Engineer: The target is a RelE/ParE family toxin from a type II toxin-antitoxin system of Duganella. The site spans helices and nearby strand and loop residues, and our binder is an antibody Fv, numbered sequentially along each chain.

Target: MTLPITFDPAATADVVDAVHWYEGQRKGLGARFYAEMTRVVKLAAAHPLRYPLTQSDIRRISLHRFPYSIYFRVEPKRLVVLAVFHARRNPSRLTP

Starting design: VH: QVQLQESGPGLVAPSQSLSITCTVSGFSYTIIAVNWVRQPPGKGLEWLGMILGVDYIYYNSALKSRLSISKDNSKSQVFLKMNSLHTDDTARYYCARYGKTGLGYWGQGTTVTVSS VL: DIVLTQSPASLSASVGETVTITCRASGNIYSRLAWYQQKQGKSPQLLVYYASKLADGVPSRFSGSGSGTQYSLKINSLQPDDFGSYYCQHSIHSITFGGGTKLEIK

Co-folded model of the target and the binder:
């Protein structure tokens, strides 16, 4: 079963910032980041309970080709992406 | 430099559909986080929805049944469609780009009047 | 969903005065609050993001502050160009605007 995916506005901002940054490094790199991020979020939505909890009910899955992790919550009817953070960043924003 | 411009029908009859186009320029990558916001005459701002890439589209829950957002990357355009128009839908319609700085880039807006 | 309540709804002030507009959230928004200025007949323009950071080109007489559920926009030494409407906006779980504050010349 694949859950519908929703991005929190904060996570949307994370994605836009990352895409902009990578596109500034090299033309087309932002598109590659977005494609990898999308693939990984869909993988999490297909297998939502496979990925380890980081705190409370928040789970994490890492990108393969970029040093970013996706933080998400599994809700009864959807997967919610809460953040898309660079691996060195503290996820303090996720604490309720 | 990112620029957004709305184009829409101006006057539309009640019960018909509204279609507005947002053309995005000045960014070398495809449109990624475009929002629609409207403002009735003399009133505040109301968020309508957002498209993040082609896969993720979100709507104001009160209006969701009447709204559709889509995009065409080859034309750098985002589209808003609203069905079953009422006179209350008379407003200035904006597209805006969401990002780290909030809604930092806004179009000029296009006024839509719903009237017989 | 988290509701934003702006106050006051309208405010009259003179050039040179300092004014403060407040925005109260019905739940914690973790400083993910933006402020916009809208002059008559124009598009909104971003002034402040992340509660306290000024957008590019915004004069330093504007400042944002607050945390949790209570936020403020302060405008020091009002200029004629500052009159218009001001909106707060949060981005927690959804995008929501406050009801607006109209700042008028006295």
């Amino acid at each position: 079963m694949t859950l519908p995916i929703t991005f929190d506005p904060a996570a949307t901002a994370d994605v836009v910032d990352a895409v902009h940054w990578y596109e500034g490094q090299r033309k087309g790199l932002g598109a590659r980041f977005y494609a990898e991020m999308t693939r990984v979020v869909k993988l999490a939505a297909a297998h939502p309970l496979r990925y380890p909890l980081t705190q409370s009910d928040i789970r994490r899955i890492s990108l393969h080709r970029f040093p970013y992790s996706i933080y998400f919550r599994v809700e009864p009817k959807r997967l919610v992406v809460l953040a898309v953070f660079h691996a060195r960043r503290n996820p303090s924003r996720l604490t309720p | 430099q990112v620029q957004l411009q709305e184009s829409g029908p101006g006057l539309v009859a009640p019960s018909q559909s509204l279609s507005i186009t947002c053309t995005v320029s000045g960014f070398s990558y495809t449109i990624i986080a475009v929002n629609w916001v409207r403002q009735p005459p003399g009133k505040g701002l109301e968020w309508l929805g957002m498209i993040l890439g082609v896969d993720y589209i979100y709507y104001n829950s009160a209006l969701k049944s009447r709204l559709s957002i889509s995009k065409d990357n080859s034309k750098s355009q985002v589209f808003l469609k609203m069905n079953s128009l009422h006179t209350d839908d008379t407003a200035r319609y904006y597209c805006a780009r969401y990002g780290k700085t909030g809604l930092g880039y806004w179009g000029q807006g296009t006024t839509v009047t719903v009237s017989s | 969903d988290i509701v934003l309540t702006q106050s006051p709804a309208s405010l009259s002030a003179s050039v040179g005065e300092t004014v403060t507009i407040t925005c109260r959230a019905s739940g914690n928004i973790y400083s993910r609050l933006a402020w916009y200025q809208q002059k008559q007949g124009k598009s909104p323009q971003l002034l402040v993001y992340y509660a306290s950071k000024l957008a590019d080109g915004v004069p330093s007489r504007f400042s944002g502050s607050g945390s949790g559920t209570q936020y403020s926009l302060k405008i020091n030494s009002l200029q004629p160009d500052d009159f218009g409407s001001y909106y707060c906006q949060h981005s927690i779980h959804s995008i929501t605007f406050g009801g607006g504050t109209k700042l008028e010349i006295k």

Analyst: Every structure and every effect on binding we discuss is computed, not measured.

Engineer: The first round combines heavy-chain Ser28→Gly in CDR-H1, Tyr56→Leu in CDR-H2 and Arg97→Leu in CDR-H3. What happens?

Analyst: Predicted binding is far weaker, so the start remains our best design, the incumbent. Tyr56 lies against target Ile5 and Phe7, whereas leucine only grazes target Tyr34, and the pose shifts. Positions 28 and 97 make little contact either way. Losing the ring may matter, but no mutation is isolated.

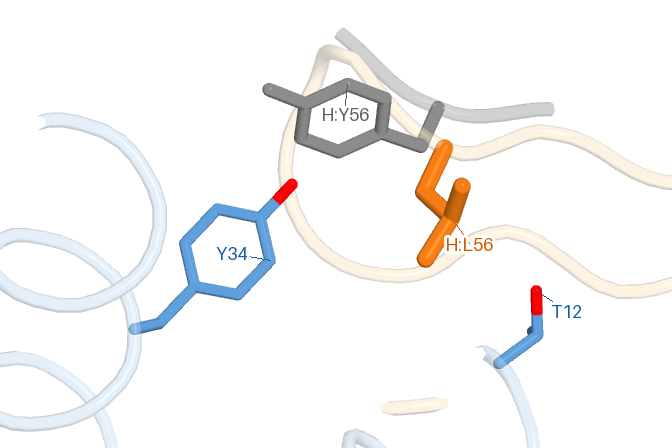
Heavy-chain Tyr56→Leu, with the old binder overlaid on the new pose, the old side chain gray, the new orange, and target Thr12 and Tyr34 blue. Each close-up shows one of several predicted models, with close polar atoms joined by dashes; some don't hold up in repeat predictions, and the text doesn't count them.

Engineer: What about heavy-chain Tyr58→Pro in CDR-H2?

Analyst: It scores below the incumbent. Tyrosine touches target Thr6 and Phe7 and hydrogen-bonds to the Phe7 backbone. Proline has no donor and keeps no lasting contact, which probably explains the loss.

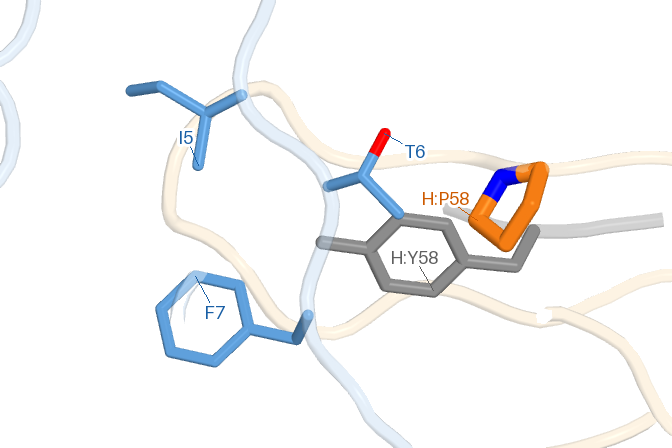
Heavy-chain Tyr58→Pro beside target Ile5, Thr6 and Phe7.

Engineer: And heavy-chain Tyr56→Phe?

Analyst: A predicted gain, making this the incumbent. The ring keeps target Ile5 and Phe7 and adds Thr38, suggesting that this largely nonpolar patch suits a ring without a hydroxyl. The gain comes despite lost hydrogen bonds at heavy-chain Leu52 and Tyr58.

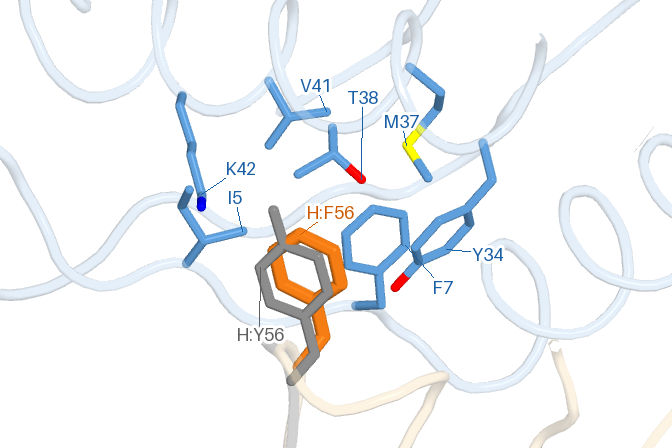
Heavy-chain Tyr56→Phe among target residues including Ile5, Phe7 and Thr38.

Engineer: In the same loop, how does heavy-chain Gly53→Ala fare?

Analyst: It is expected to reduce affinity sharply. The added methyl rests on target Tyr34, which glycine only brushes, but heavy-chain Ile31 loses that tyrosine and heavy-chain Leu52 loses target Thr12. The loop may need glycine's small size or backbone freedom.

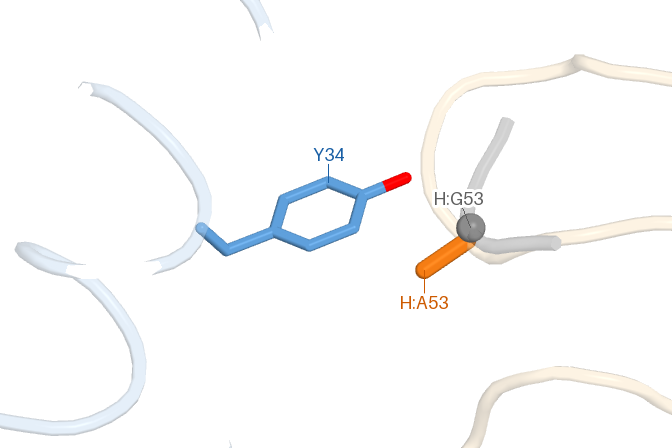
Heavy-chain Gly53→Ala next to target Tyr34.

Engineer: What does the neighboring heavy-chain Leu52→Asp do?

Analyst: It scores far below the incumbent. Leucine nestles among target Phe7, Thr12, Val15 and Tyr34, where burying a charge would likely be costly. The mutant has no reliable pose, so its contacts are unknown.

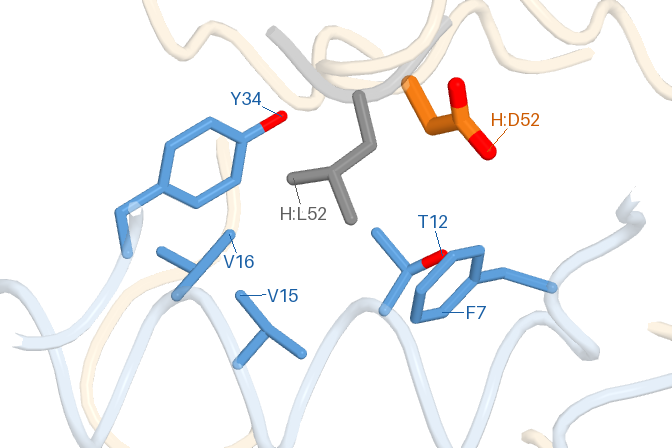
Heavy-chain Leu52→Asp with target Phe7, Thr12, Val15 and Tyr34.

Engineer: And heavy-chain Leu52→Trp?

Analyst: That is predicted to weaken binding. Tryptophan keeps target Phe7, Thr12 and Val15 and hydrogen-bonds to Thr12, but gives up Tyr34, while heavy-chain Phe56 loses target Ile5. Its bulk may disturb the surrounding fit.

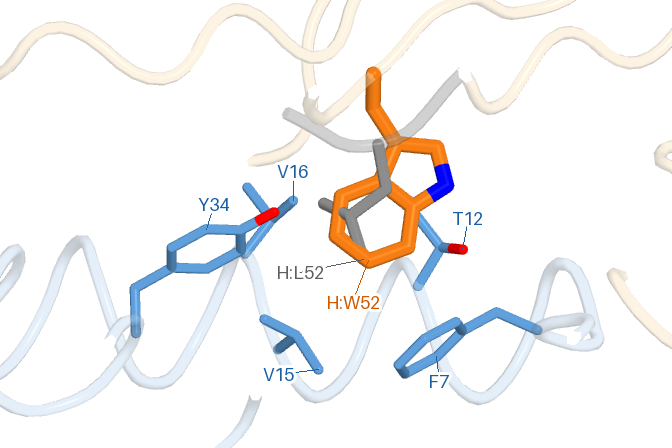
Heavy-chain Leu52→Trp with target Phe7, Thr12, Val15 and Tyr34.

Engineer: This round joins heavy-chain Tyr58→Asn, heavy-chain Lys100→Arg in CDR-H3 and light-chain His93→Gln in CDR-L3. The result?

Analyst: Predicted binding is stronger, and all three enter the incumbent. Asn58 keeps target Thr6 but drops Pro9. Arg100 settles against target Asp17, which lysine scarcely reaches. Gln93 hydrogen-bonds to target Asp8 through its backbone, replacing histidine's bonds to Asp8 and Pro96. Light-chain Arg32 also gains a salt bridge with target Asp8. Better engagement of these acids may help, though no single mutation can be credited.

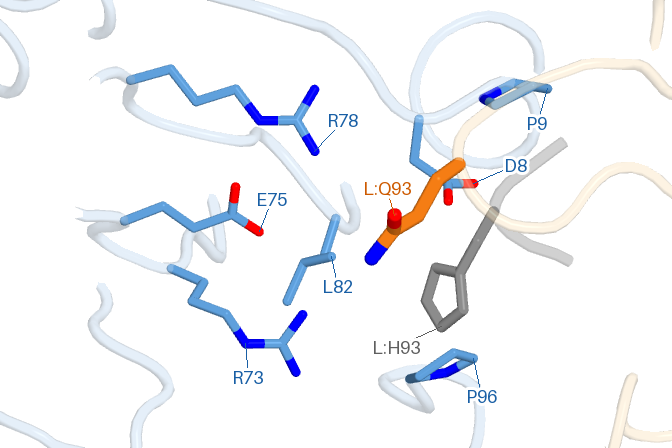
Light-chain His93→Gln near target residues including Asp8, Pro9 and Pro96.

Engineer: What follows from heavy-chain Leu52→Asn?

Analyst: A large predicted loss. Asparagine retains target Phe7 and Thr12 but loses Val15 and leucine's backbone hydrogen bond to Tyr34. The pose moves, and heavy-chain Asp55 loses its salt bridge with target Lys42. Since asparagine is roughly leucine's size, polarity is the likely problem.

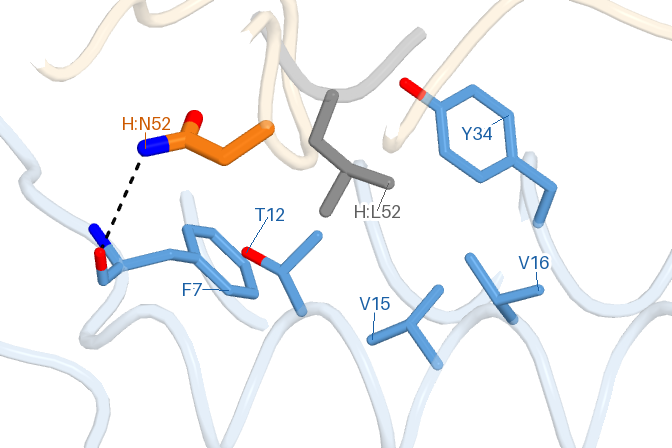
Heavy-chain Leu52→Asn with target Phe7, Thr12, Val15 and Tyr34.

Engineer: How about heavy-chain Tyr29→Ile in CDR-H1, heavy-chain Arg100→Lys and light-chain Ser91→Thr in CDR-L3?

Analyst: Together they score far below the incumbent. Position 29 lets go of target His20, while positions 100 and 91 keep only glancing contact with target Asp17 and Pro9, respectively. Any of these loosened contacts could contribute, as could the lost salt bridge to target Asp8.

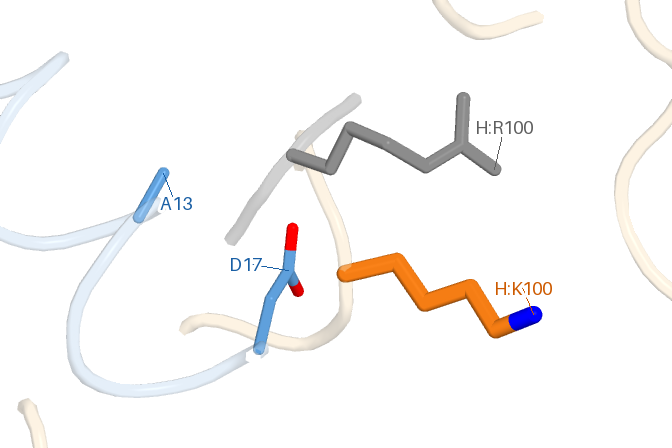
Heavy-chain Arg100→Lys beside target Ala13 and Asp17.

Engineer: And heavy-chain Ile32→Tyr in CDR-H1?

Analyst: Predicted binding is about the same, so the incumbent stays. Both side chains merely skim target Val16, and the larger ring apparently finds little more to grip.

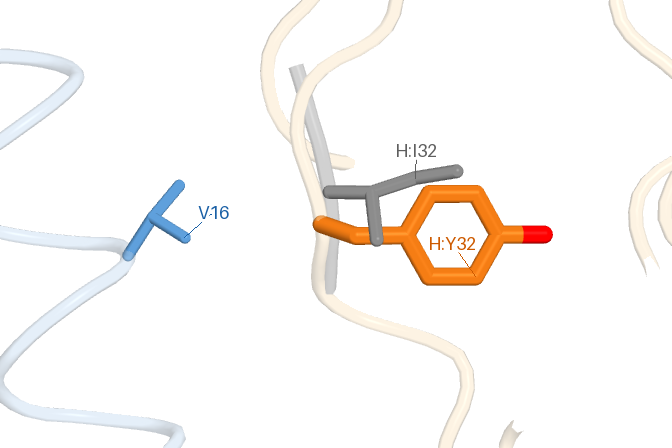
Heavy-chain Ile32→Tyr near target Val16.

Engineer: What comes of heavy-chain Ile32→Leu, Leu52→Phe and, also in CDR-H2, Asp55→Arg?

Analyst: They are expected to reduce affinity greatly. Leu32 meets target Val16 more fully, and Phe52 keeps leucine's packing partners, though not its backbone hydrogen bond. Arg55 forfeits aspartate's hydrogen bond to target Tyr34 and salt bridge with Lys42. Reversing the charge near that lysine is a plausible cause, but is not tested alone.

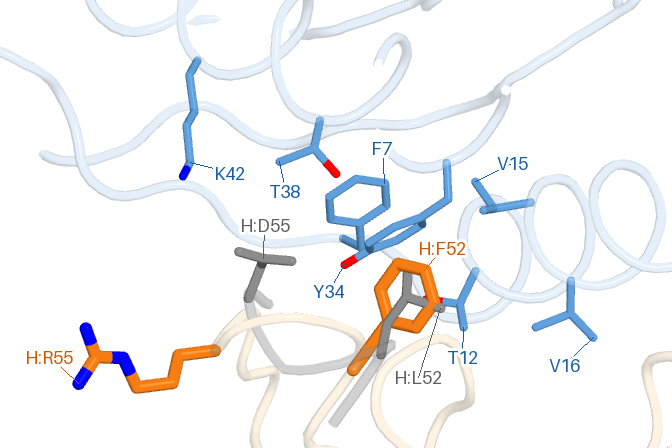
Heavy-chain Leu52→Phe and Asp55→Arg with target residues including Phe7, Tyr34 and Lys42.

Engineer: Next come heavy-chain Ile31→Val in CDR-H1, heavy-chain Met50→Tyr in CDR-H2 and light-chain Ser94→Met in CDR-L3. How do they compare?

Analyst: They score about level with the incumbent and are not kept. Valine preserves isoleucine's contacts with target Val19 and Tyr34. Tyr50 keeps target Thr12 and trades Pro9 for Phe7, hydrogen-bonding to its backbone. Position 94 stays at the fringe of target Pro9. The exchanges may simply balance.

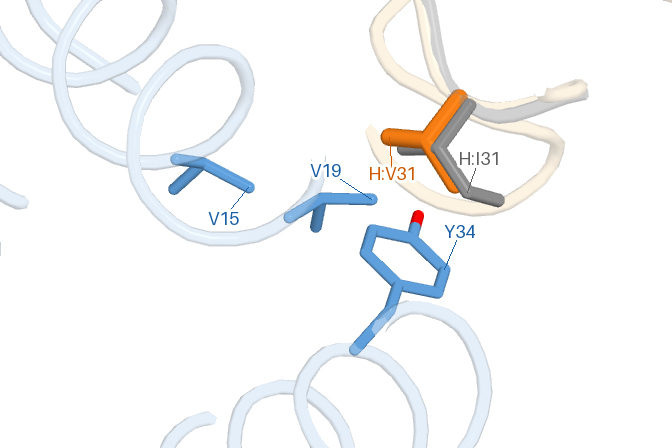
Heavy-chain Ile31→Val with target Val15, Val19 and Tyr34.

Engineer: What about heavy-chain Gly99→Thr in CDR-H3?

Analyst: Expected affinity hardly moves, and glycine stays. Either residue only brushes target Ala13. Heavy-chain Arg100 gains a salt bridge with target Asp14, and the contacts do not explain why that brings no benefit.

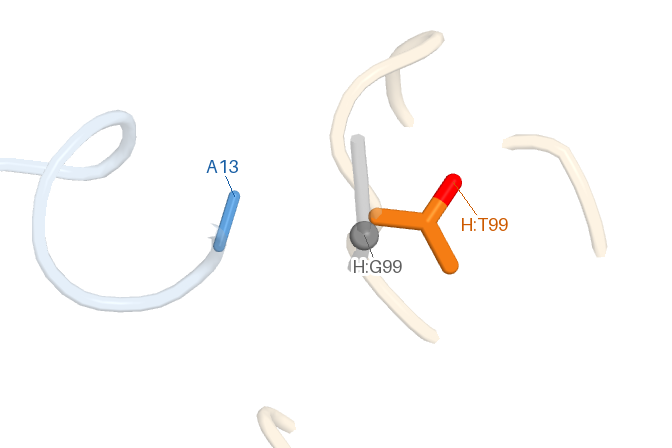
Heavy-chain Gly99→Thr beside target Ala13.

Engineer: And light-chain Arg32→Tyr in CDR-L1?

Analyst: Predicted binding is essentially unchanged, so the incumbent holds. Arginine pairs with target Asp8 but sits near the positive target Arg93. Tyrosine instead lies against target Ala10 and Arg93, hydrogen-bonding to the latter. Relief from repulsion may offset the lost attraction.

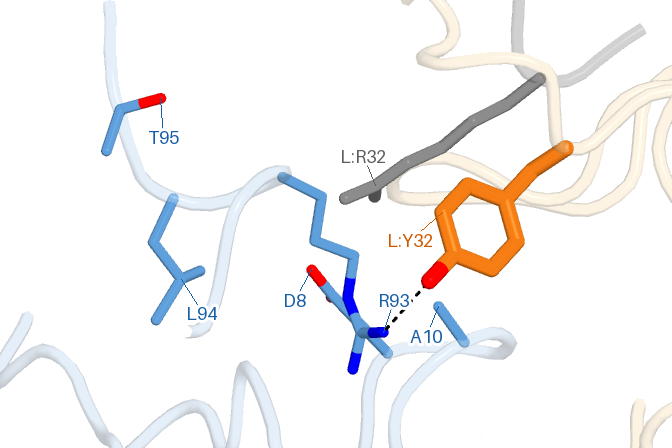
Light-chain Arg32→Tyr among target residues including Asp8, Ala10 and Arg93.

Engineer: How do heavy-chain Asn58→Tyr, heavy-chain Tyr98→Trp in CDR-H3 and light-chain Arg32→Thr do together?

Analyst: They bring a predicted loss. Tyr58 adds hydrogen bonds to target Phe7 and Thr12, and Trp98 extends beyond target Pro9 to Thr12 and Ala13. However, Thr32 makes no lasting contact, giving up the bridge to target Asp8, and light-chain Tyr30 and Ile92 lose target Pro96. The light-chain losses may outweigh the additions, though the mutations cannot be separated.

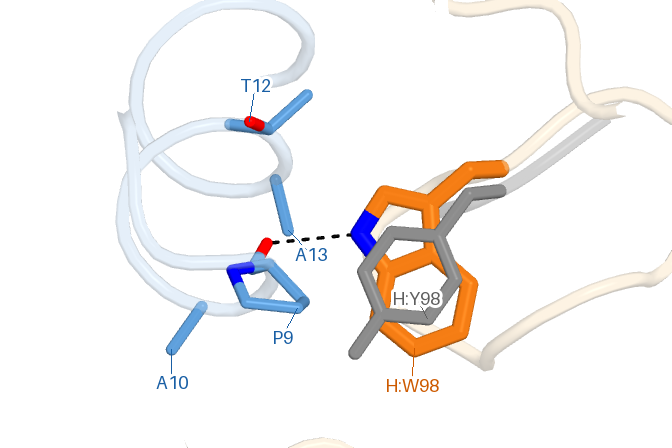
Heavy-chain Tyr98→Trp with target Pro9, Ala10, Thr12 and Ala13.

Engineer: Which design is best overall?

Analyst: The one carrying heavy-chain Tyr56→Phe, Tyr58→Asn and Lys100→Arg with light-chain His93→Gln. Its predicted binding is far stronger than the start's, and its interface is modelled with confidence.

Final design: VH: QVQLQESGPGLVAPSQSLSITCTVSGFSYTIIAVNWVRQPPGKGLEWLGMILGVDFINYNSALKSRLSISKDNSKSQVFLKMNSLHTDDTARYYCARYGRTGLGYWGQGTTVTVSS VL: DIVLTQSPASLSASVGETVTITCRASGNIYSRLAWYQQKQGKSPQLLVYYASKLADGVPSRFSGSGSGTQYSLKINSLQPDDFGSYYCQHSIQSITFGGGTKLEIK

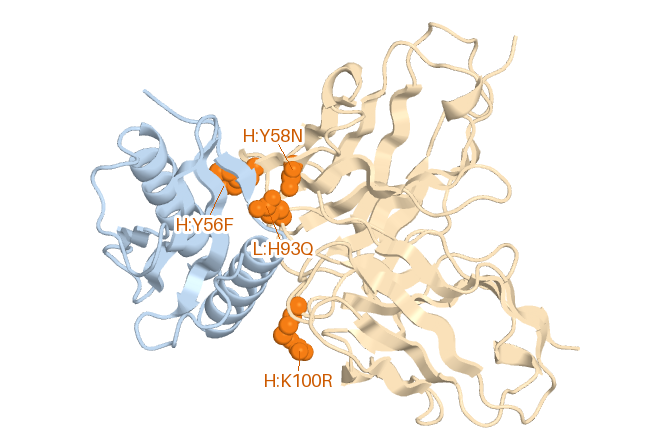
The final complex, with the target pale blue, the binder pale orange and side chains that differ from the start as orange spheres.

Engineer: So what does this target want from a binder?

Analyst: The predictions favor a nonpolar core in heavy-chain CDR-H2: Leu52 against target Phe7, Thr12 and Val15, Phe56 against target Ile5, Phe7 and Thr38, and glycine at 53. Less certainly, since the evidence comes from combined mutations, they favor heavy-chain Asp55 facing target Lys42, heavy-chain Arg100 at target Asp17, heavy-chain Tyr29 on target His20 and light-chain Gln93 beside target Asp8. Light-chain position 32 accepts arginine or tyrosine.

On the heavy chain, they disfavor polar or very bulky residues at 52, even a methyl at 53, proline at 58 and probably a positive charge at 55. Added contacts do little for predicted binding when they displace existing ones.